# A nanobody against an arginine-rich face of a DUF11 domain

An arginine rises from one strand of the target and, in the starting design, meets two acidic side chains of the binder at once. Other arginines stand nearby, on a surface of strands and loops. The target is a DUF11 domain-containing protein from Actinomycetes, and the binder is a nanobody (VHH). All structures and binding effects described here come from prediction, not from measurement.

Target sequence: MSATTRYRAAMVVGAAALLMGGPAWALPQPAPHAVAAAPSNSDLEAVRIDPDAAPPGGETSLHAFVANLGPEATNSPLVITVNLPRGTEARDPYFPGDCEASGNHRTVRCEFPAGLKSQRTATAIVPIHLDQNLAPGTVLKGRWAVHSPDDRNQQNNRVEFDIKVEDAPPER

Starting nanobody: EVKLVESGGGLVQPGGSLRLSCAASGSTFEILNMGWYRQTPGKQRDLVADIDDDRDPYYGDSVKGRFTISRDNTKNTVYLQMNSLKPEDTAVYYCYGFFMFGLKYWGQGTQVTVSS

Backbone model:
Amino acid sequence: MSATTRYRAAMVVGAAALLMGGPAWALPQPAPHAVAAAPSNSDLEAVRIDPDAAPPGGETSLHAFVANLGPEATNSPLVITVNLPRGTEARDPYFPGDCEASGNHRTVRCEFPAGLKSQRTATAIVPIHLDQNLAPGTVLKGRWAVHSPDDRNQQNNRVEFDIKVEDAPPER
Amino acid sequence: EVKLVESGGGLVQPGGSLRLSCAASGSTFEILNMGWYRQTPGKQRDLVADIDDDRDPYYGDSVKGRFTISRDNTKNTVYLQMNSLKPEDTAVYYCYGFFMFGLKYWGQGTQVTVSS
């Protein structure tokens, strides 16, 4: 069964303006944002997992792993923001597939819907390409953070991670 | 409310120069990336330049060596110096900003026309 547009293609034409107060009808600019549910009482922990080492010009990936320590499920979306170090860039495909990257491909935004239950996890996967000119033995430092209005503990929602540049394998 | 305001567009002859500015206002959040895309009618937006909070610039291939992006964090402003302009640089130039907490904003666009 095909899904039709969910926007209030309402018979009543309002002065809906886009972004925040769109035009009079429900286009991709939709009606004013519904009042968000009150923030829940969640504790979203960013769990550090360093990418595997890779040679210059090689590939690795970041698993940005968020645990909801509870006691409540999230009522709002959570957003993972990744900041990759100089000498790297993010590459498709991401998980989730609709993550968005900055122009230099070193900042990546991944959004997860509300409803992450206590003691459950969400993971963004960001493939990483290493510049071929990196010196083996270099340790590149990146960071990422999780944010949600539901997160009541700001002491555990950011991590730094290392990417170790290993020796290139012999040419063959 | 976050607002990105571009300025500096206009008409210029080939070989000429323009400087675009884009000022961000209305947010206390950290700005991670700022930059410029351009669009000609009937085509997708193309990356022109991006600069991150460490002031590391990144350029699209077609403008590398001719354009310079820079950033003044005290004014939350990004600049694009465009030298050696060519007719194929004619486009609407859009500022964008990537802010902390996954916020992303676009400016309204400014027209750049390179014609003799």

Residues are numbered sequentially along each chain, not by an antibody scheme. Each trial alters the parent sequence, meaning the best design so far, and is compared with it.

## CDR1 and CDR3 against the target's strands

Trial 1 changes N to H at position 33 in CDR1, where the asparagine hydrogen-bonds to the target's S102, N104 and T107. Affinity is expected to stay about the same, and the parent sequence stands. The histidine rests against S102 and T107 without those bonds, so they may be dispensable, or the new packing may offset their loss.

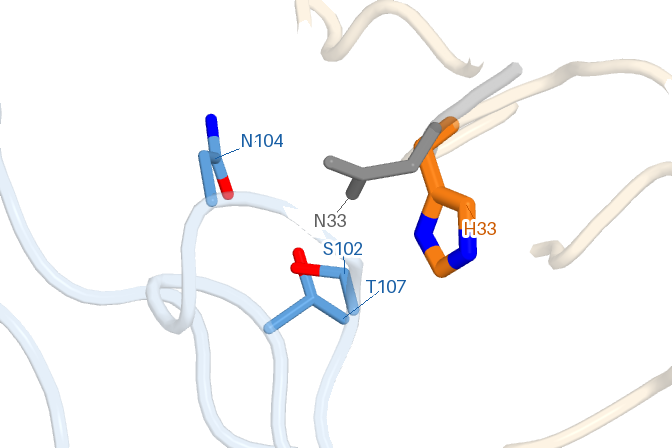
N to H at position 33 near the target's S102, N104 and T107, with the old side chain gray, the new one orange and target residues blue. Only one of the repeated predictions is pictured each time, with dashes for its possible hydrogen bonds; a bond that most other predictions lack is treated as absent in the text.

Trial 2 changes F to E at position 101 in CDR3, replacing a ring that lies against the target's H147. The change is expected to enhance affinity and is carried forward. The glutamate still touches H147, while the pose shifts and the binder's F98 moves from target S102 to T107. No salt bridge appears at this stage, but an acid plausibly suits a surface so rich in arginine.

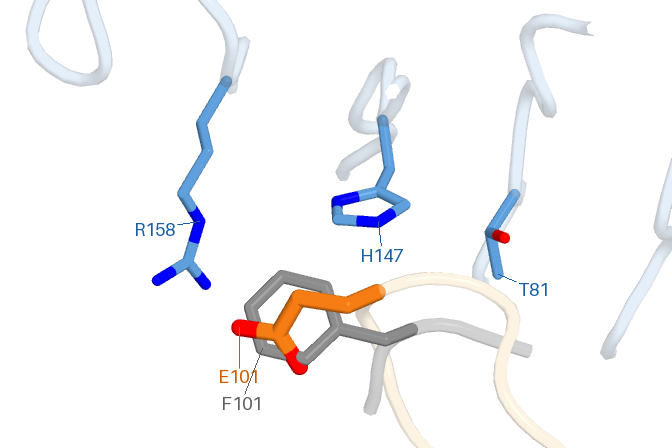
F to E at position 101, with the target's T81, H147 and R158.

## Positions 58 and 32 in the first two CDRs

In CDR2, Y58 lies across the target's loop residues G103 and N104. Trial 3 changes Y to Q at position 58, and the result is inferior by the score. The pose shifts and the glutamine touches only G103. Glycine leaves its backbone exposed, and a broad ring probably covers that surface better than a flexible chain does.

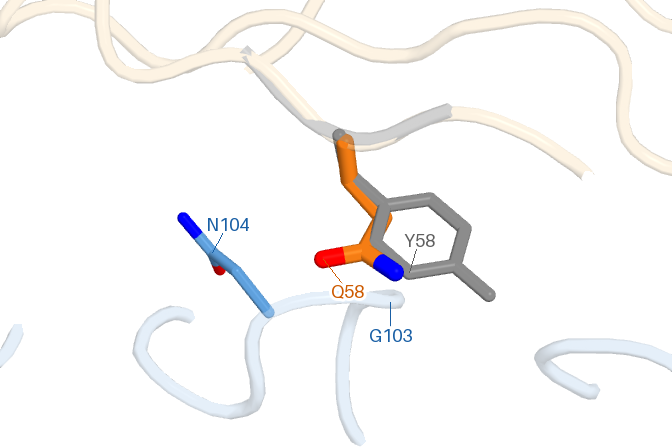
Y to Q at position 58 beside the target's G103 and N104, with the old binder laid onto the new pose.

Trial 4 changes L to N at position 32, where the leucine sits against the target's T107. This is expected to hurt. In a shifted pose, the asparagine only grazes target N83, T107 and R143, and the binder's D56 and F98 lose packing on R106 and R109, respectively. A small amide seems a poor substitute for leucine's nonpolar contact, even though binder N33 gains hydrogen bonds.

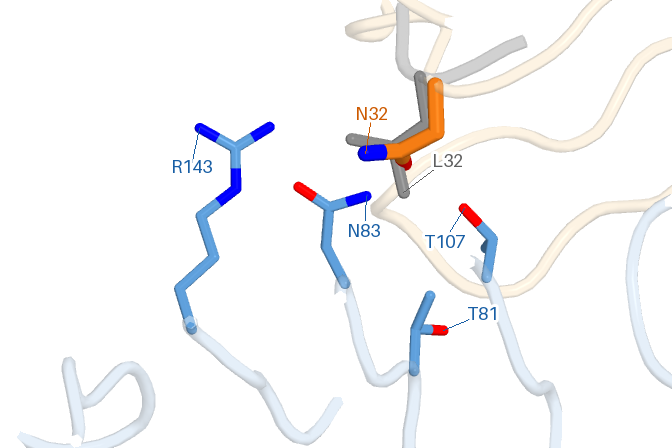
L to N at position 32, with the target's T81, N83, T107 and R143.

## CDR2 at the loop bearing N104 and R106

The binder's D52 hydrogen-bonds to the target's N104 and forms a salt bridge with R106. Trial 5 changes D to N at position 52, with no real difference by the score, so the aspartate stays. The pose shifts and the asparagine makes only faint contact with either partner, while binder D56 gains a backbone hydrogen bond to N104. The charge at 52 appears expendable, perhaps because D56 also pairs with R106.

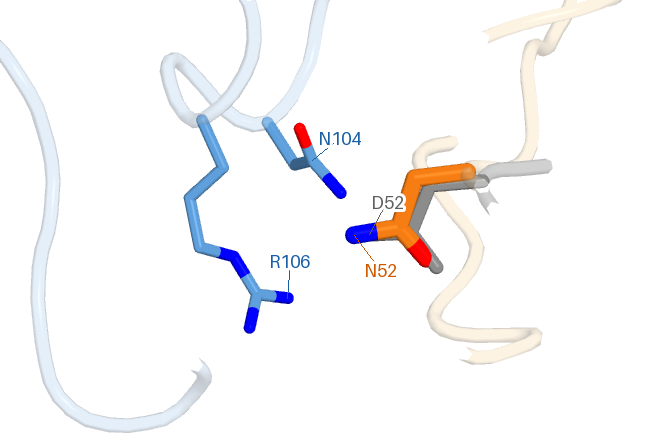
D to N at position 52, with the target's N104 and R106.

Trial 6 changes D to F at position 52, replacing the same partner of N104 and R106. Affinity is expected to be greatly reduced. The complex cannot be modelled with confidence, so there are no new contacts to read. Since a neutral amide is tolerated, the likely difficulty is a bulky nonpolar ring in a close, polar space.

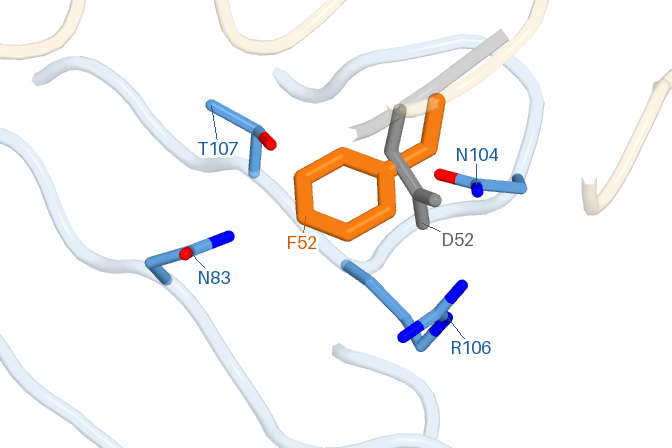
D to F at position 52, with the target's N83, N104, R106 and T107.

Trial 7 combines L to H at position 32 with Y to H at position 58. The leucine touches the target's T107, and the tyrosine covers G103 and N104. Together the changes are expected to reduce affinity. H32 hydrogen-bonds to target N83, and H58 keeps both loop contacts while bonding to the G103 backbone. However, the pose shifts and, among other losses, binder D54 gives up its salt bridge to R86. New hydrogen bonds may not repay such disruption, though neither histidine can be blamed alone.

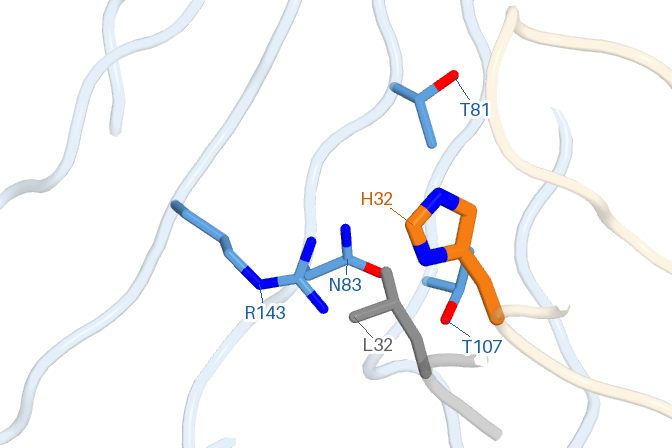
L to H at position 32, one of the two changes, with the target's T81, N83, T107 and R143.

## CDR3 and the strand from R143 to A145

Trial 8 changes M to F at position 100 and L to Y at position 103. The methionine touches the target's A145 and bonds through its backbone to T81, while the leucine has no lasting contact. The pair is superior by the score, and both changes enter the parent sequence. In a shifted pose, F100 keeps the backbone bond and spreads over target T81, R143, W144, A145 and R158, while binder Y103 still makes no steady contact. A ring lying among the long arginine side chains is a plausible source of the gain, but this trial cannot separate the two changes.

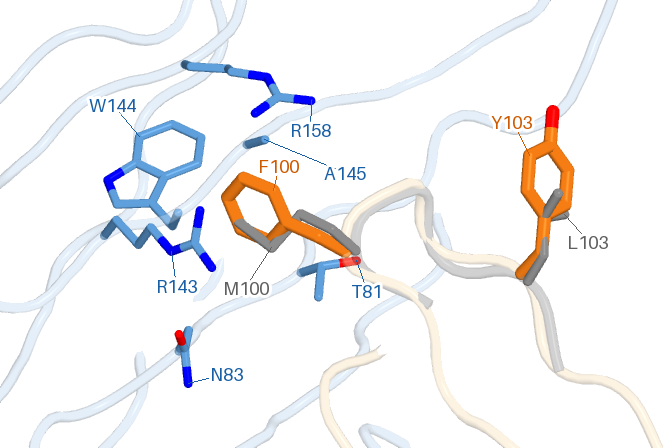
M to F at position 100 and L to Y at position 103, with target residues including R143, W144, A145 and R158.

## Acids facing R143, R86 and R106

Trial 9 changes E to Q at position 30 and D to H at position 56. The glutamate forms a salt bridge with the target's R143, and the aspartate pairs with both R86 and R106. The combination is expected to hurt badly. Q30 manages a hydrogen bond to R143, H56 has no stable contact, and the shifted pose also costs binder D52 and D54 a hydrogen bond each. Removing two acids from this positive surface is the likely cause, with the share of each unknown.

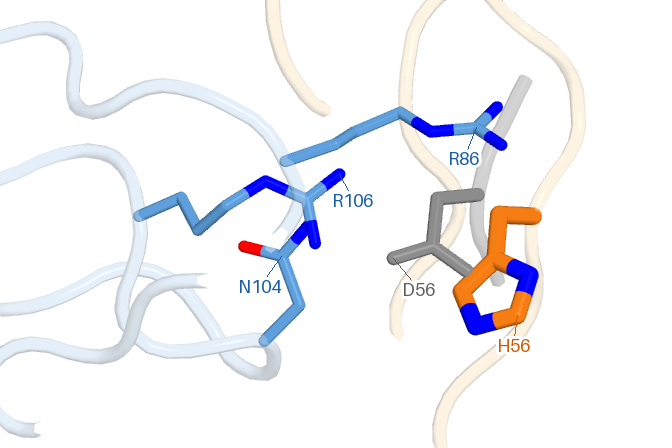
D to H at position 56, one of the two changes, with the target's R86, N104 and R106.

## The sheet around T107 and the loop beside it

By now the binder's F98 has no consistent contact with the target. Trial 10 changes F to I at position 98, which is expected to help and is kept. The isoleucine settles against target T107. Its compact, branched shape probably fits this spot on the sheet better than the ring does.

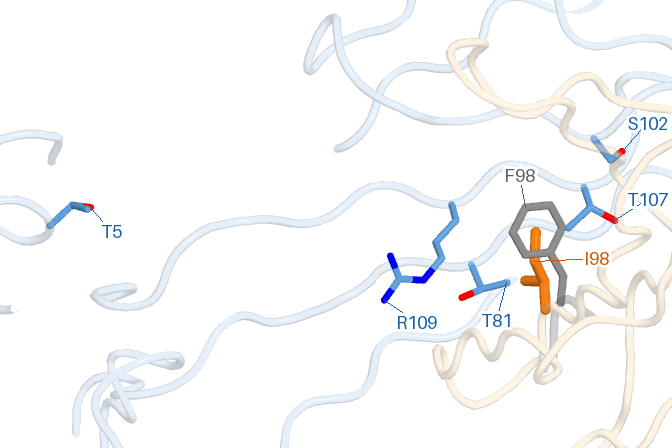
F to I at position 98, with target residues including T81, S102, T107 and R109.

Trial 11 changes Y to R at position 58, replacing the ring over the target's G103 and N104. The variant is far inferior by the score and yields no reliable pose. Loss of the ring may be compounded by bringing a positive charge toward an arginine-rich site.

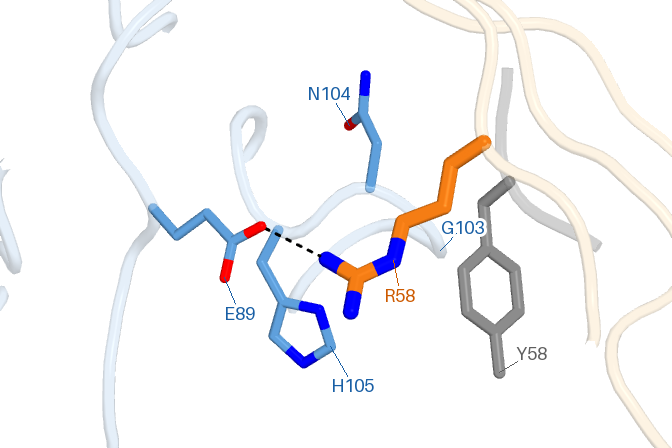
Y to R at position 58, with the target's E89, G103, N104 and H105.

## Positions 100 and 99 in CDR3

Trial 12 changes F to W at position 100, where the phenyl ring contacts the target's R143, W144, A145 and R158. The larger ring is expected to reduce affinity. It keeps all four partners and adds a backbone hydrogen bond to target H147, while binder L32 picks up T81. The contacts do not explain the loss, though the indole may fit the space less comfortably.

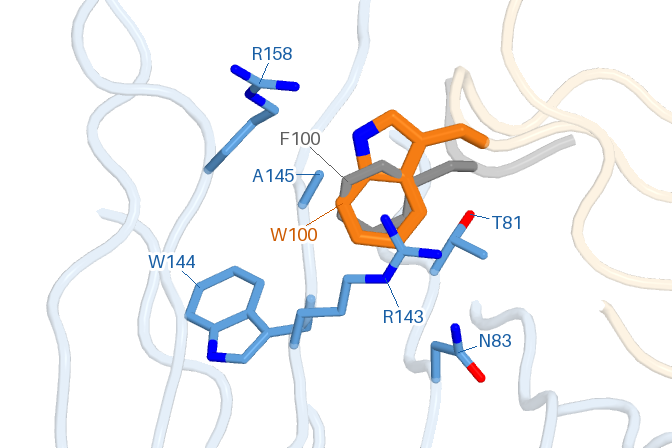
F to W at position 100, with target residues including R143, W144, A145 and R158.

Trial 13 changes F to R at position 99, a residue that only brushes the target's T81. This is expected to enhance affinity, and the arginine joins the parent sequence. It makes as little contact as the ring did, but its neighbours adjust: I98 reaches target R109, E101 hydrogen-bonds to N157, and Y103 meets V79. The binder's K104 also escapes the like charge of R109, although binder G102 loses its bond to that arginine and Y58 its contact with target N104. The benefit seems indirect, perhaps through a reshaped CDR3.

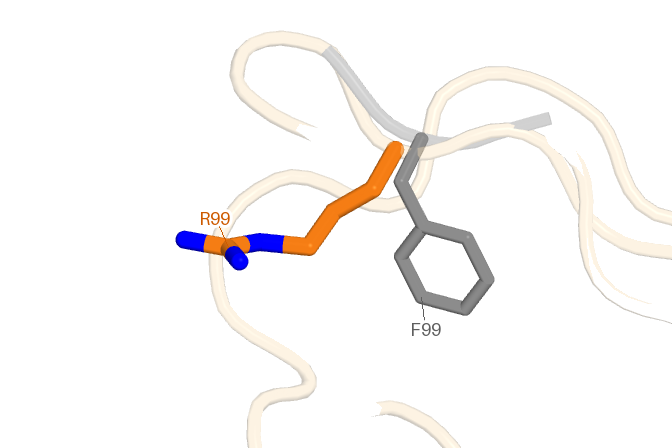
F to R at position 99, with no target residue close enough to be drawn.

## CDR2 along the loops bearing G103 and R86

Trial 14 changes Y to E at position 58, where the tyrosine now touches only the target's G103. The outcome is inferior by the score. The glutamate reaches both G103 and N104, and binder Y103 gains contacts, but the binder's D50, D53 and D54 lose polar bonds to G103, R143 and R86, respectively. The tyrosine may help seat CDR2 as a whole, a role that negative charge does not fill.

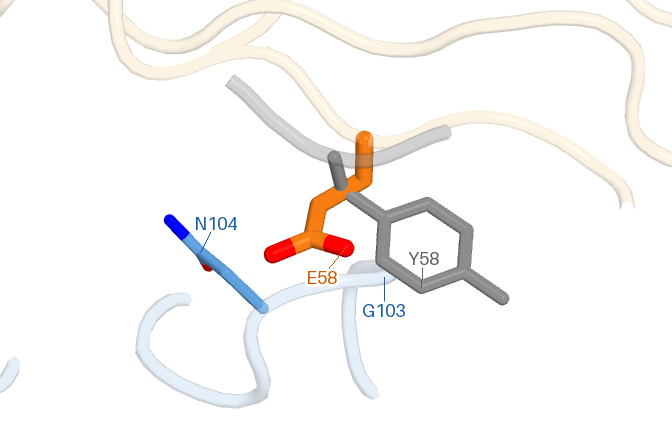
Y to E at position 58, with the target's G103 and N104.

The binder's D54 holds the target's R86 through a salt bridge, packing and a backbone hydrogen bond. Trial 15 changes D to E at position 54. It is expected neither to help nor to hurt, and is not retained. All three interactions persist, suggesting that the flexible arginine accommodates either length of acid.

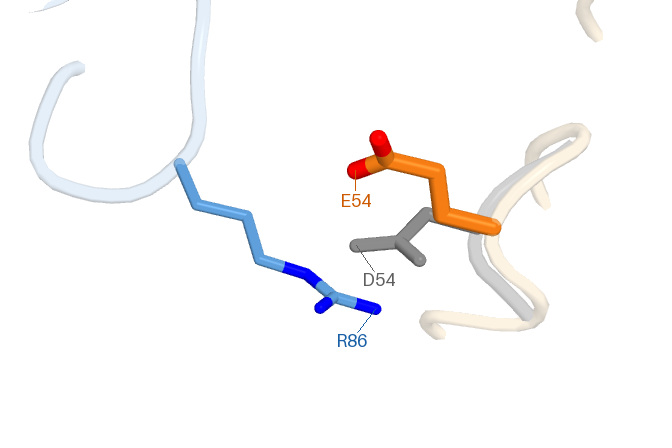
D to E at position 54, with the target's R86.

Trial 16 changes D to Q at position 52, the partner of the target's N104 and R106. Expected affinity is essentially unchanged, and the parent sequence keeps its aspartate. The glutamine hydrogen-bonds to N104 and T107 and leans on R106, which gains a salt bridge from binder D54. Neighbouring acids again seem able to cover for the missing charge.

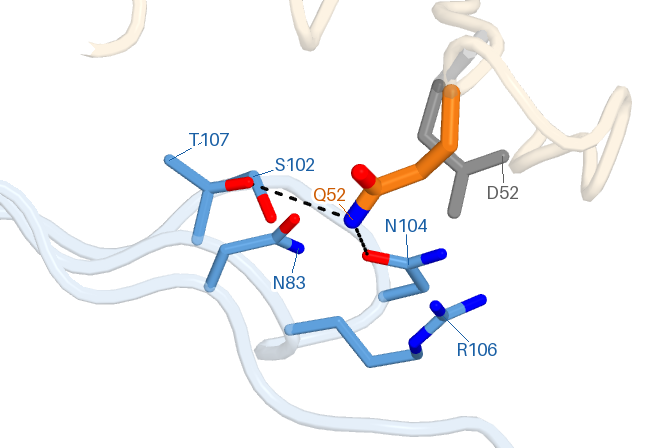
D to Q at position 52, with target residues including N104, R106 and T107.

## The patch between R143 and R158

Trial 17 changes F to M at position 100, restoring the starting residue in place of a ring that touches the target's N83, R143, W144, A145 and R158. The change is expected to hurt. The methionine makes a backbone bond to T81 but misses N83 and R158, and binder I98 loses R109. Because Y103 stays in place, this trial shows that phenylalanine contributes in its own right, probably by covering the patch more fully.

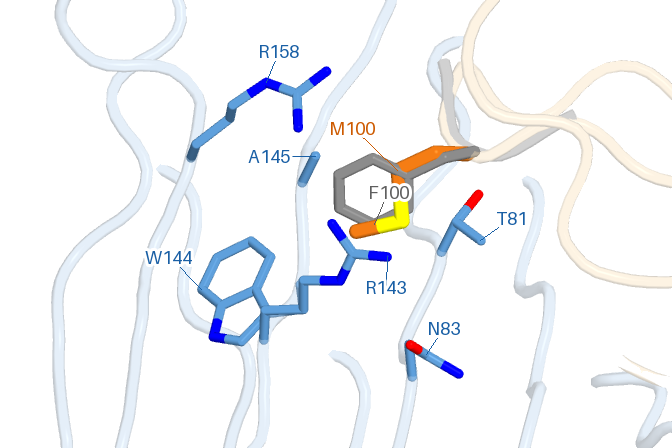
F to M at position 100, with target residues including N83, R143 and R158 and the old binder laid onto the new pose.

## The whole interface

The best design is the one from trial 13. It is far superior to the start by the score, and its interface is predicted with confidence. All its changes lie in CDR3: F to I at position 98, F to R at 99, M to F at 100, F to E at 101 and L to Y at 103.

Final nanobody: EVKLVESGGGLVQPGGSLRLSCAASGSTFEILNMGWYRQTPGKQRDLVADIDDDRDPYYGDSVKGRFTISRDNTKNTVYLQMNSLKPEDTAVYYCYGIRFEGYKYWGQGTQVTVSS

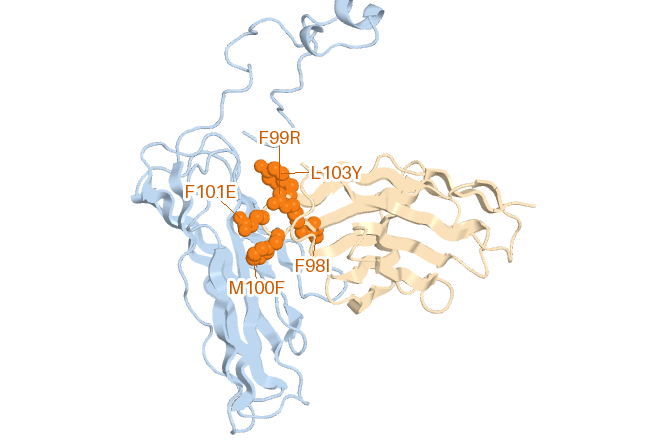
The final complex, with the target pale blue, the binder pale orange and the side chains that differ from the start as orange spheres.

The predictions favor a binder that meets the target's arginines with acids. In the final model, E30 pairs with R143 and R158, D53 with R143, D54 with R86, D52 and D56 with R106, and E101 with R158. Position 54 accepts either acid and position 52 accepts an amide, but E30 and D56 are best not removed together.

Among these charges, the predictions favor nonpolar side chains of the right size: phenylalanine at 100 over the target's R143 to A145, isoleucine at 98 against T107 and R109, leucine at 32 near N83, and tyrosine at 58 over G103. Arginine is preferred to phenylalanine at 99, where it hardly meets the target, while the separate value of binder Y103 is untested. They disfavor a bulky ring at 52, asparagine at 32, methionine or tryptophan at 100, and every replacement tried at 58, above all arginine.